Researcher: The target is an HPt domain-containing protein from Planctomycetia.

Target sequence: MGERGKGATKAQQECEMSIQSISKPLYSELGDDPDLAEIVEMFVDEMPDRIESMLNCVDKNDWEGLGRIAHQLKGAAGSYGFGQITPYAAQLEHDCRSQAGDQAMIASCRELAGICRRIRSGAPS

Starting minibinder: MERFYRAFARILRRKGLRRTAEELERFYRSGSHSEAEKERIKALLYEEAPGEVARARAILEELLAA

The predicted pose of the binder on its target:
């Protein structure tokens, strides 16, 4: 599998990038509780706004604001059953608190935003 | 935030946790959002459903921490 990637043509690289850009959906660990479906869906629906807020903090060099959003996501994601997000939020929060440097904080923000874009309401088939 | 409080109060009622739901409704309508009110709501949830709603407890604690 990895060996087939070496020496890939331009078309093969574009295909592999397209496959990688198709993010695997993430579902809540709470998805099997119909009583919680509404509030999980509400959390998922607000995620684009949280991502936009993170990106705005980066644009403004507001690293303290970015760290606060990461801290909030670290707590909220696990509570709504998206524990897979927690280590990414923790990494960004740590980078912001330690003043790890702009490129490190931007990279961690990109990673967190990427996994946040993958969340879906409902349950896997 | 008020949308989340309302939705969670409906969830509590569907689970039969009426006392906790009523106190949460009073909480978000009051506007004070005091720590005493938050602790009262959490205590009610624990009293009303001590072992059955660990998931609901985690969500409540997150909502009240905001």
């Amino acid at each position: 599998m990895g060996e087939r990637g070496k020496g890939a043509t331009k078309a093969q690289q574009e295909c592999e990038m397209s496959i990688q850009s198709i993010s695997k959906p993430l579902y809540s660990e709470l998805g099997d509780d119909p009583d919680l479906a509404e509030i999980v869906e509400m959390f998922v629906d607000e995620m684009p706004d949280r991502i936009e807020s993170m990106l705005n903090c980066v644009d403004k060099n507001d690293w303290e604001g970015l760290g606060r959003i990461a801290h909030q996501l670290k707590g909220a994601a696990g509570s709504y059953g998206f524990g897979q997000i927690t280590p990414y939020a923790a990494q960004l929060e740590h980078d912001c608190r330690s003043q790890a440097g702009d490129q490190a904080m931007i990279a961690s923000c990109r990673e967190l935003a990427g996994i946040c874009r993958r969340i879906r309401s409902g349950a896997p088939s | 935030m008020e949308r989340f409080y309302r939705a969670f109060a409906r969830i509590l009622r569907r689970k039969g946790l009426r006392r906790t739901a009523e106190e949460l409704e009073r909480f978000y309508r009051s506007g004070s959002h005091s720590e005493a009110e938050k602790e009262r709501i959490k205590a009610l949830l624990y009293e009303e459903a001590p072992g059955e709603v660990a998931r609901a407890r985690a969500i409540l604690e997150e909502l009240l921490a905001a």

Modeller: Every structure and change in binding here is computed, not measured.

Researcher: Does F8V/R55N/A58S/L63F in the binder improve binding, or is it a liability?

Modeller: It's a large predicted liability. Originally, Phe8 rests on target Ile39, and Arg55 pairs with target Asp32. Shortening both may remove that support, but the variant can't be placed reliably, so its contacts are unknown.

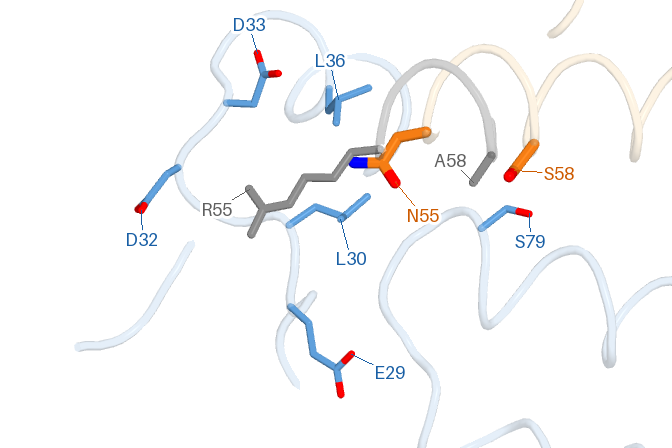
R55N/A58S near target Asp32 and Ser79, with old side chains gray, new ones orange and target residues blue. Here and below, any dashes link polar atoms that lie close in one sampled model; the text counts only contacts that most of the models share.

Researcher: What happens to binding with A7K/R14I/A58L?

Modeller: It likely falls sharply, and no dependable complex emerges. Isoleucine cannot replace Arg14's salt bridge to target Glu38, and lysine may crowd target Met42, where Ala7 sits.

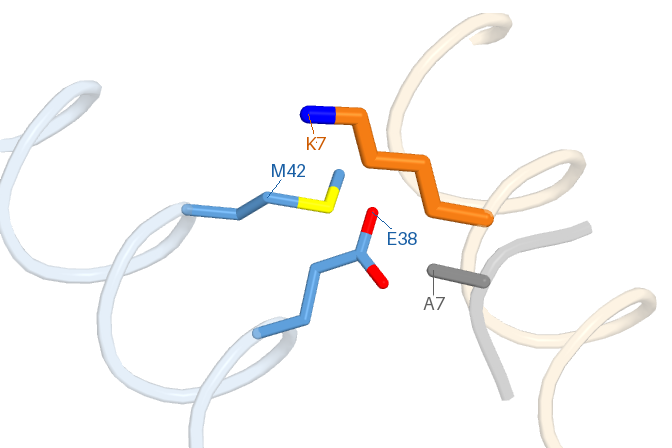
A7K beside target Glu38 and Met42.

Researcher: Is binding lost with R10M/R14L/L63K?

Modeller: Yes, predicted binding declines steeply. Both first-helix arginines that pair with target Glu38 become uncharged, a plausible cause, though the new arrangement is uncertain.

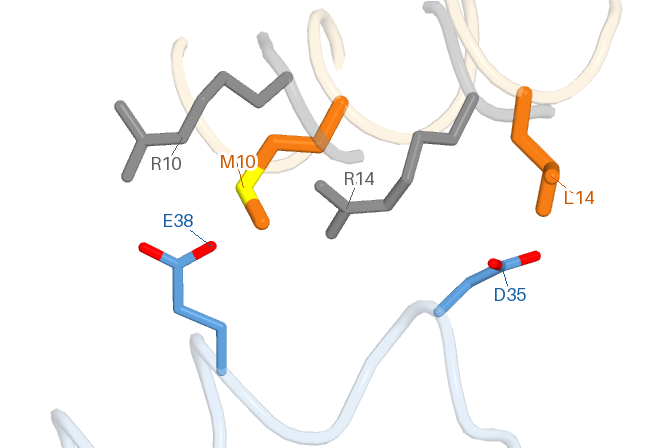
R10M/R14L overlaid on the earlier pose, near target Asp35 and Glu38.

Researcher: Should L45F/A58G/E62H be avoided?

Modeller: No, it boosts predicted binding and becomes the reference, the design that further mutations build on. In the fourth helix, Gly58's backbone hydrogen-bonds to target Ser79. His62 keeps glutamate's contacts with target Ala76 and Ser79 and adds Tyr80. These gains may outweigh lost packing on target Leu30 and Leu36. Phe45 makes no lasting contact.

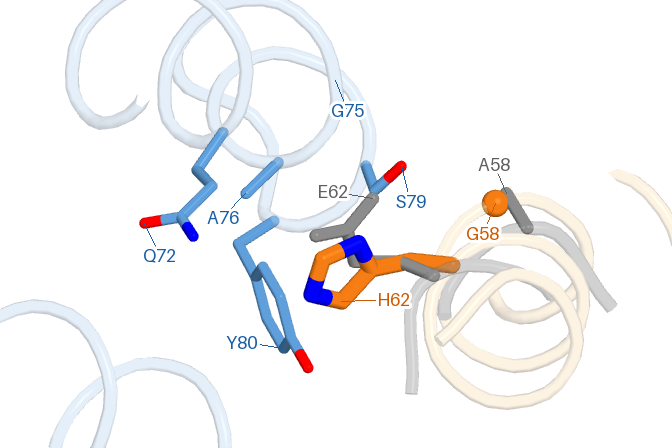
A58G/E62H beside target Ala76, Ser79 and Tyr80.

Researcher: Judge F4Y/Y5F: does binding drop?

Modeller: No, it's predicted to climb, making this the reference. Tyr4 retains most of phenylalanine's packing and adds hydrogen bonds to target Glu46 and the backbone of Met42 and Phe43. Its hydroxyl probably explains the gain, since binder position 5 has no steady contact either way.

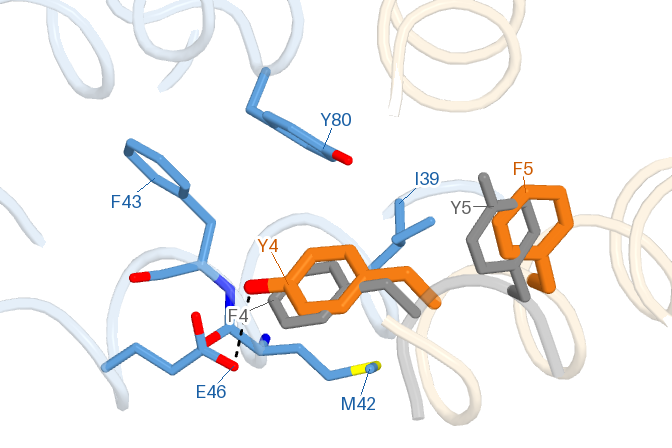
F4Y/Y5F with target Met42, Phe43 and Glu46.

Researcher: Does A7S/R10W/I11M/R14F disrupt association?

Modeller: Yes, modelled association weakens. Ser7 gains a hydrogen bond to target Glu38, but the arginines' salt bridges to target Glu38 and Asp35 disappear. Met11 also loses isoleucine's hold on target Leu36 and Ile39. Aromatic rings seem poor partners for this acidic stretch.

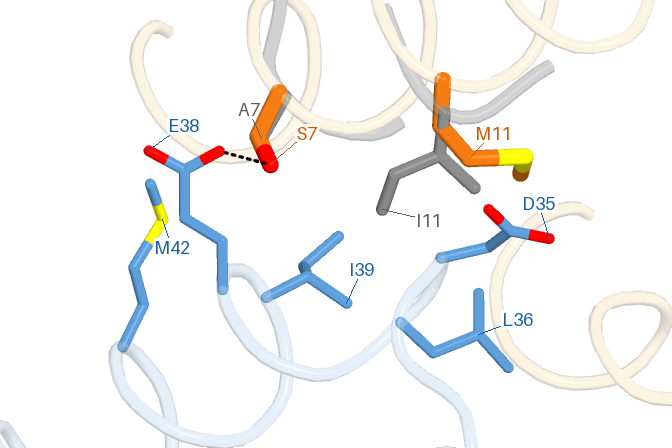
A7S/I11M near target Leu36, Glu38 and Ile39.

Researcher: Does A7V/Y46A/R55K help or hurt?

Modeller: It improves predicted binding and becomes the reference. Where alanine meets only target Met42, Val7 also reaches Glu38 and Ile39, perhaps filling spare room. Lys55 keeps the salt bridge to target Asp32 but loses a hydrogen bond to Glu29's backbone. Binder position 46 stays out of steady contact.

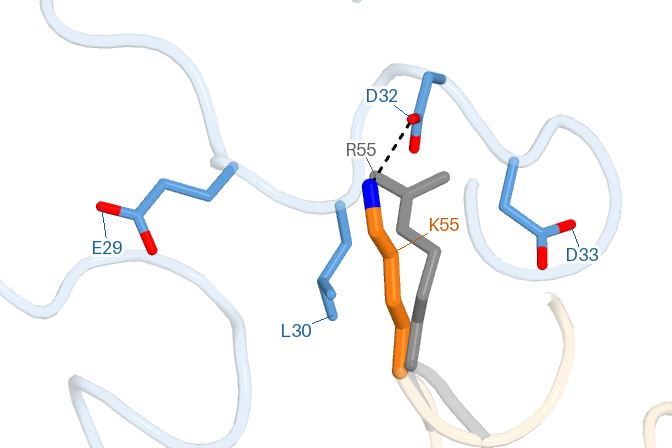
R55K near target Glu29 and Asp32.

Researcher: What happens with Y4E/I11Y/H62W?

Modeller: Binding likely drops a long way. Glu4 gives up tyrosine's hydrogen bonds and most of its packing, and puts negative charge beside target Glu46. Tyr11 loses target Ile39. Trp62 spreads onto target Gln72 and Gly75 but lacks histidine's hydrogen bond to Tyr80.

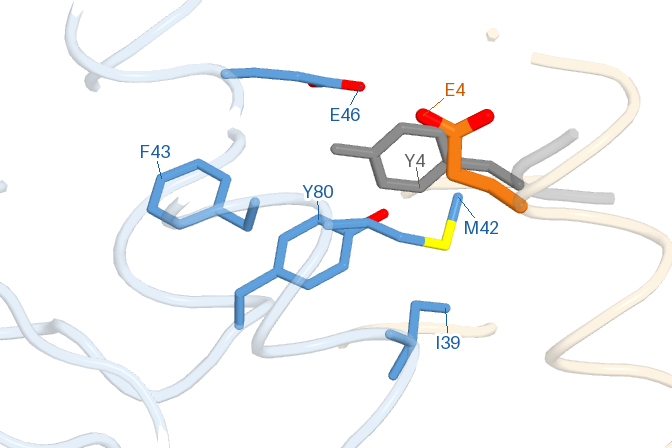
Y4E beside target Met42, Glu46 and Tyr80.

Researcher: Is binding lost with K42R/E52D/V53G/A56L?

Modeller: No, a gain is predicted, and this becomes the reference. The contacts don't explain it: binder positions 42, 52 and 53 have no stable target partners, and Leu56 only grazes target Leu36, which Ala56 packs against.

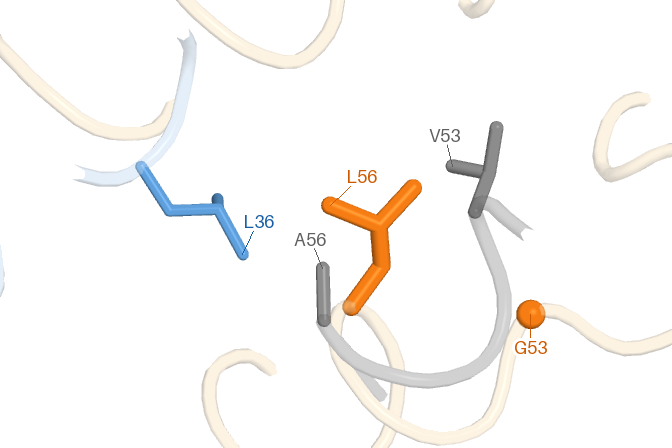
V53G/A56L with target Leu36.

Researcher: Should I11F/R14L/I59L be avoided?

Modeller: Yes, computed binding drops heavily. Phe11 and Leu59 both lose the isoleucines' contact with target Ile39, and Leu59 trades target Leu30 for Ser79. Leu14 cannot pair with target Asp35 as arginine does. Shape may matter as much as hydrophobicity here.

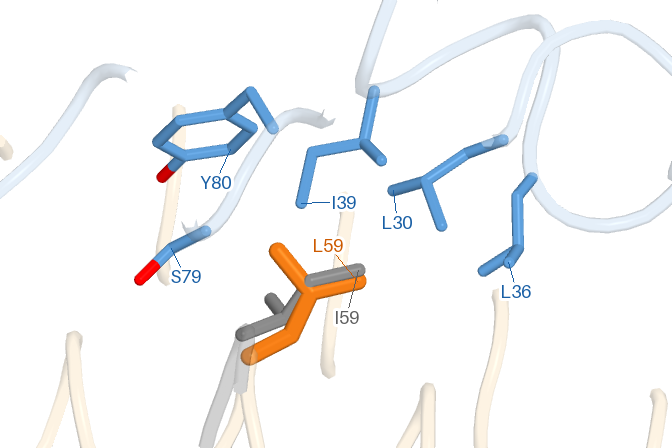
I59L among target Leu30, Ile39, Ser79 and Tyr80.

Researcher: Judge V7D/I59A: does binding drop?

Modeller: Yes, it's predicted to plunge, with no trustworthy placement. Aspartate would bring negative charge to where Val7 meets target Glu38, and alanine is probably too short to replace Ile59 against target Leu30, Ile39 and Tyr80.

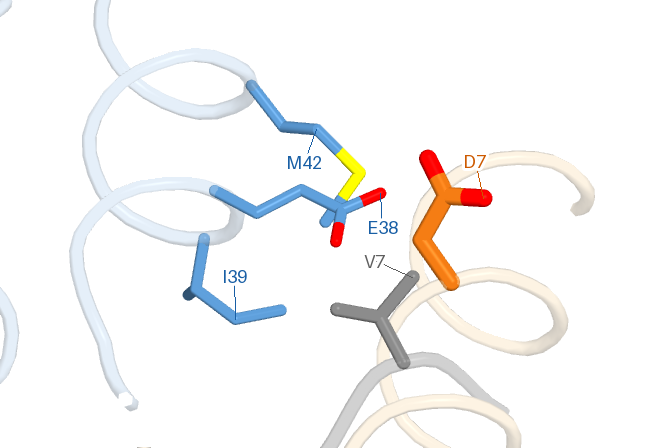
V7D near target Glu38, Ile39 and Met42.

Researcher: Does R3E/K15L/H62Y disrupt association?

Modeller: Yes, severely in the prediction. Glu3 still touches target Met42 but sits near the like-charged Glu46. Leu15 forfeits lysine's salt bridges to target Asp33 and Asp35. Tyr62 keeps its packing, but the hydrogen bonds from binder positions 62 and 58 to target Tyr80 and Ser79 vanish.

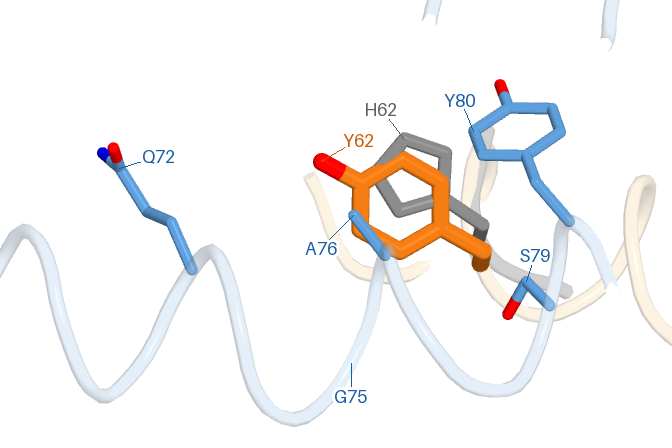
H62Y beside target Ala76, Ser79 and Tyr80.

Researcher: Is Y4F/R14Y/K55E an improvement or a liability?

Modeller: A predicted liability. Phe4 stays packed but lacks tyrosine's hydrogen bonds. Tyr14 and Glu55 give up salt bridges to target Asp35 and Asp32, and Glu55 approaches target Asp33, likely adding repulsion. Their separate costs can't be told apart.

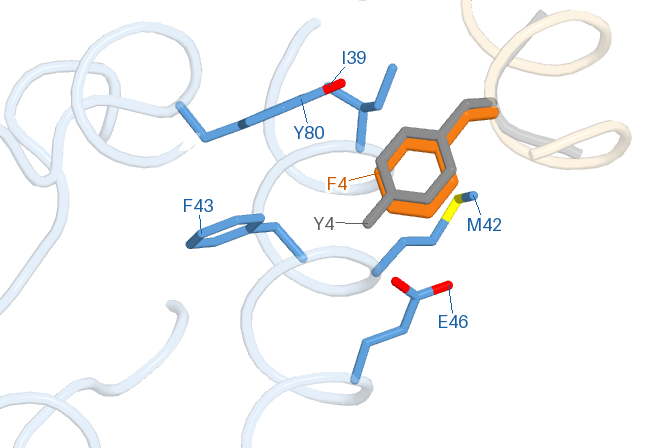
Y4F near target Phe43, Glu46 and Tyr80.

Researcher: What happens to binding with I11Y/L63I?

Modeller: It likely goes down sharply. Ile11 lies against target Leu36 and Ile39, whereas tyrosine meets Asp35 and Leu36. Binder position 63 makes only glancing contact either way, so the ring's bulk is the likelier cause. Binder Lys55, Ile59 and His62 also lose contacts, suggesting a wider shift.

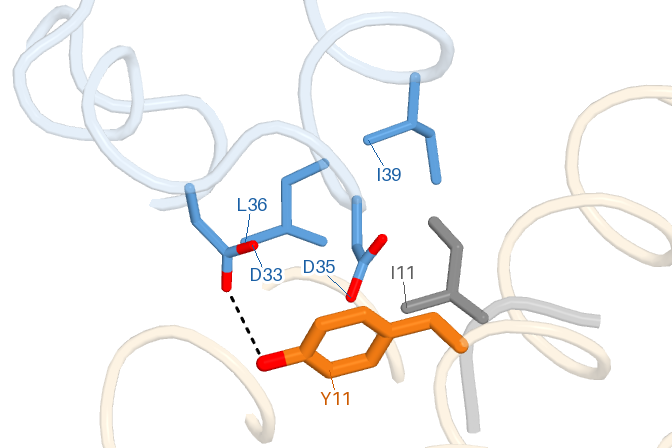
I11Y beside target Asp35, Leu36 and Ile39.

Researcher: Is binding lost with Y4E/F8W/G58H/I59V?

Modeller: Yes, a large decline is expected, and the bound geometry is unresolved. Glu4 again removes the binder's ring beside target Glu46. Trp8 and His58 might crowd target Ile39 and Ser79, while Val59 offers less packing surface than isoleucine.

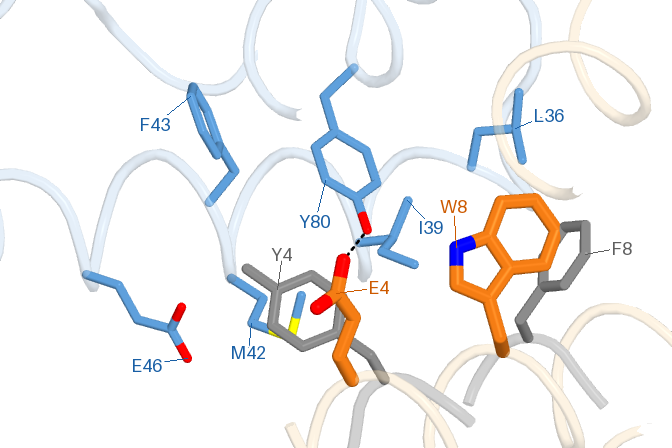
Y4E/F8W near target Ile39, Glu46 and Tyr80.

Researcher: Should R3E/K55H be avoided?

Modeller: Yes, predicted binding drops. Glu3 largely withdraws from target Met42. His55 stays against target Leu30 but loses the salt bridge to Asp32, as expected for a mostly uncharged side chain.

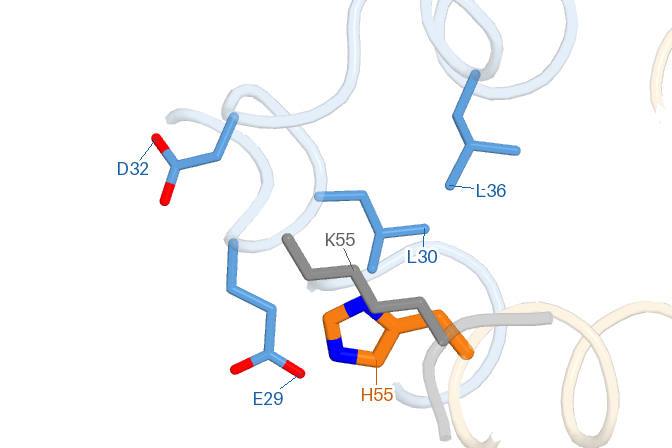
K55H beside target Leu30 and Asp32.

Researcher: Judge V7A/K55E: does binding fall?

Modeller: Yes, modelled binding falls. Ala7 keeps target Met42 but no longer reaches Glu38 or Ile39. Glu55 swaps attraction to target Asp32 for probable repulsion from Asp33.

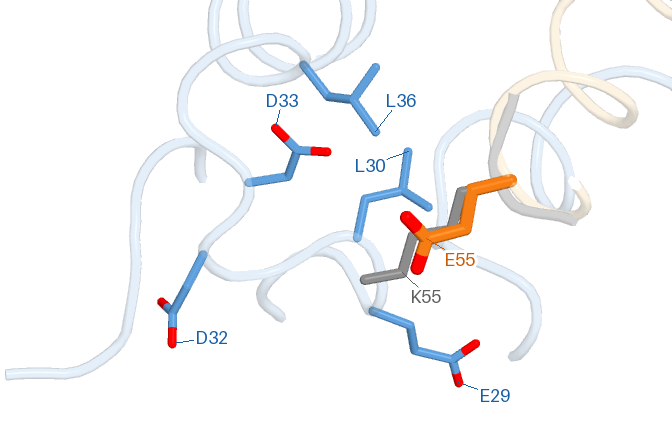
K55E near target Asp32 and Asp33.

Researcher: Does V7L/R14K/I59R disrupt association?

Modeller: Yes, strong disruption is predicted, leaving no credible complex to inspect. Arg59 would put a charge where isoleucine meets hydrophobic target Leu30, Ile39 and Tyr80. The larger Leu7 and shorter Lys14 may also contribute.

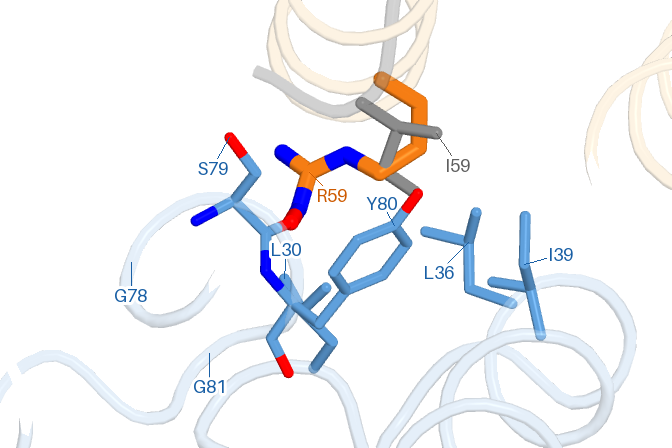
I59R among target Leu30, Ile39 and Tyr80.

Researcher: Which design is best overall?

Modeller: The one combining L45F/A58G/E62H, F4Y/Y5F, A7V/Y46A/R55K and K42R/E52D/V53G/A56L. It is predicted to bind far better than the start, with a confidently modelled interface.

Final sequence: MERYFRVFARILRRKGLRRTAEELERFYRSGSHSEAEKERIRALFAEEAPGDGAKLRGILEHLLAA

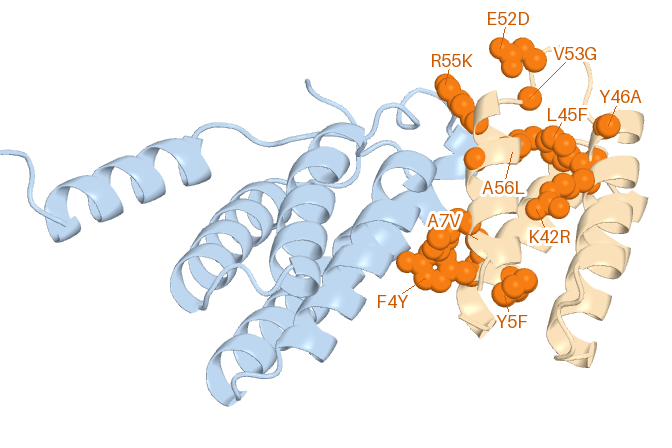
The final complex, with the target pale blue, the binder pale orange and changed side chains as orange spheres.

Researcher: What does this target want from a binder?

Modeller: The predictions favor two helices fitted closely against target Ile39, Met42 and Tyr80. The binder's first helix supplies Tyr4, for packing and hydrogen bonds, and hydrophobic Val7, Phe8 and Ile11. Its fourth supplies branched Ile59, with Gly58 and His62 hydrogen-bonding to target Ser79 and Tyr80. Around these, they favor positive charge: binder Arg10, Arg14, Lys15 and Lys55 face target Glu38, Asp35, Asp33 and Asp32.

They disfavor acidic residues at binder positions 3, 4, 7 and 55, aromatic rings at 11, replacing Ile59, and removing those salt bridges. Since every design changes several residues together, each single-position preference remains an inference.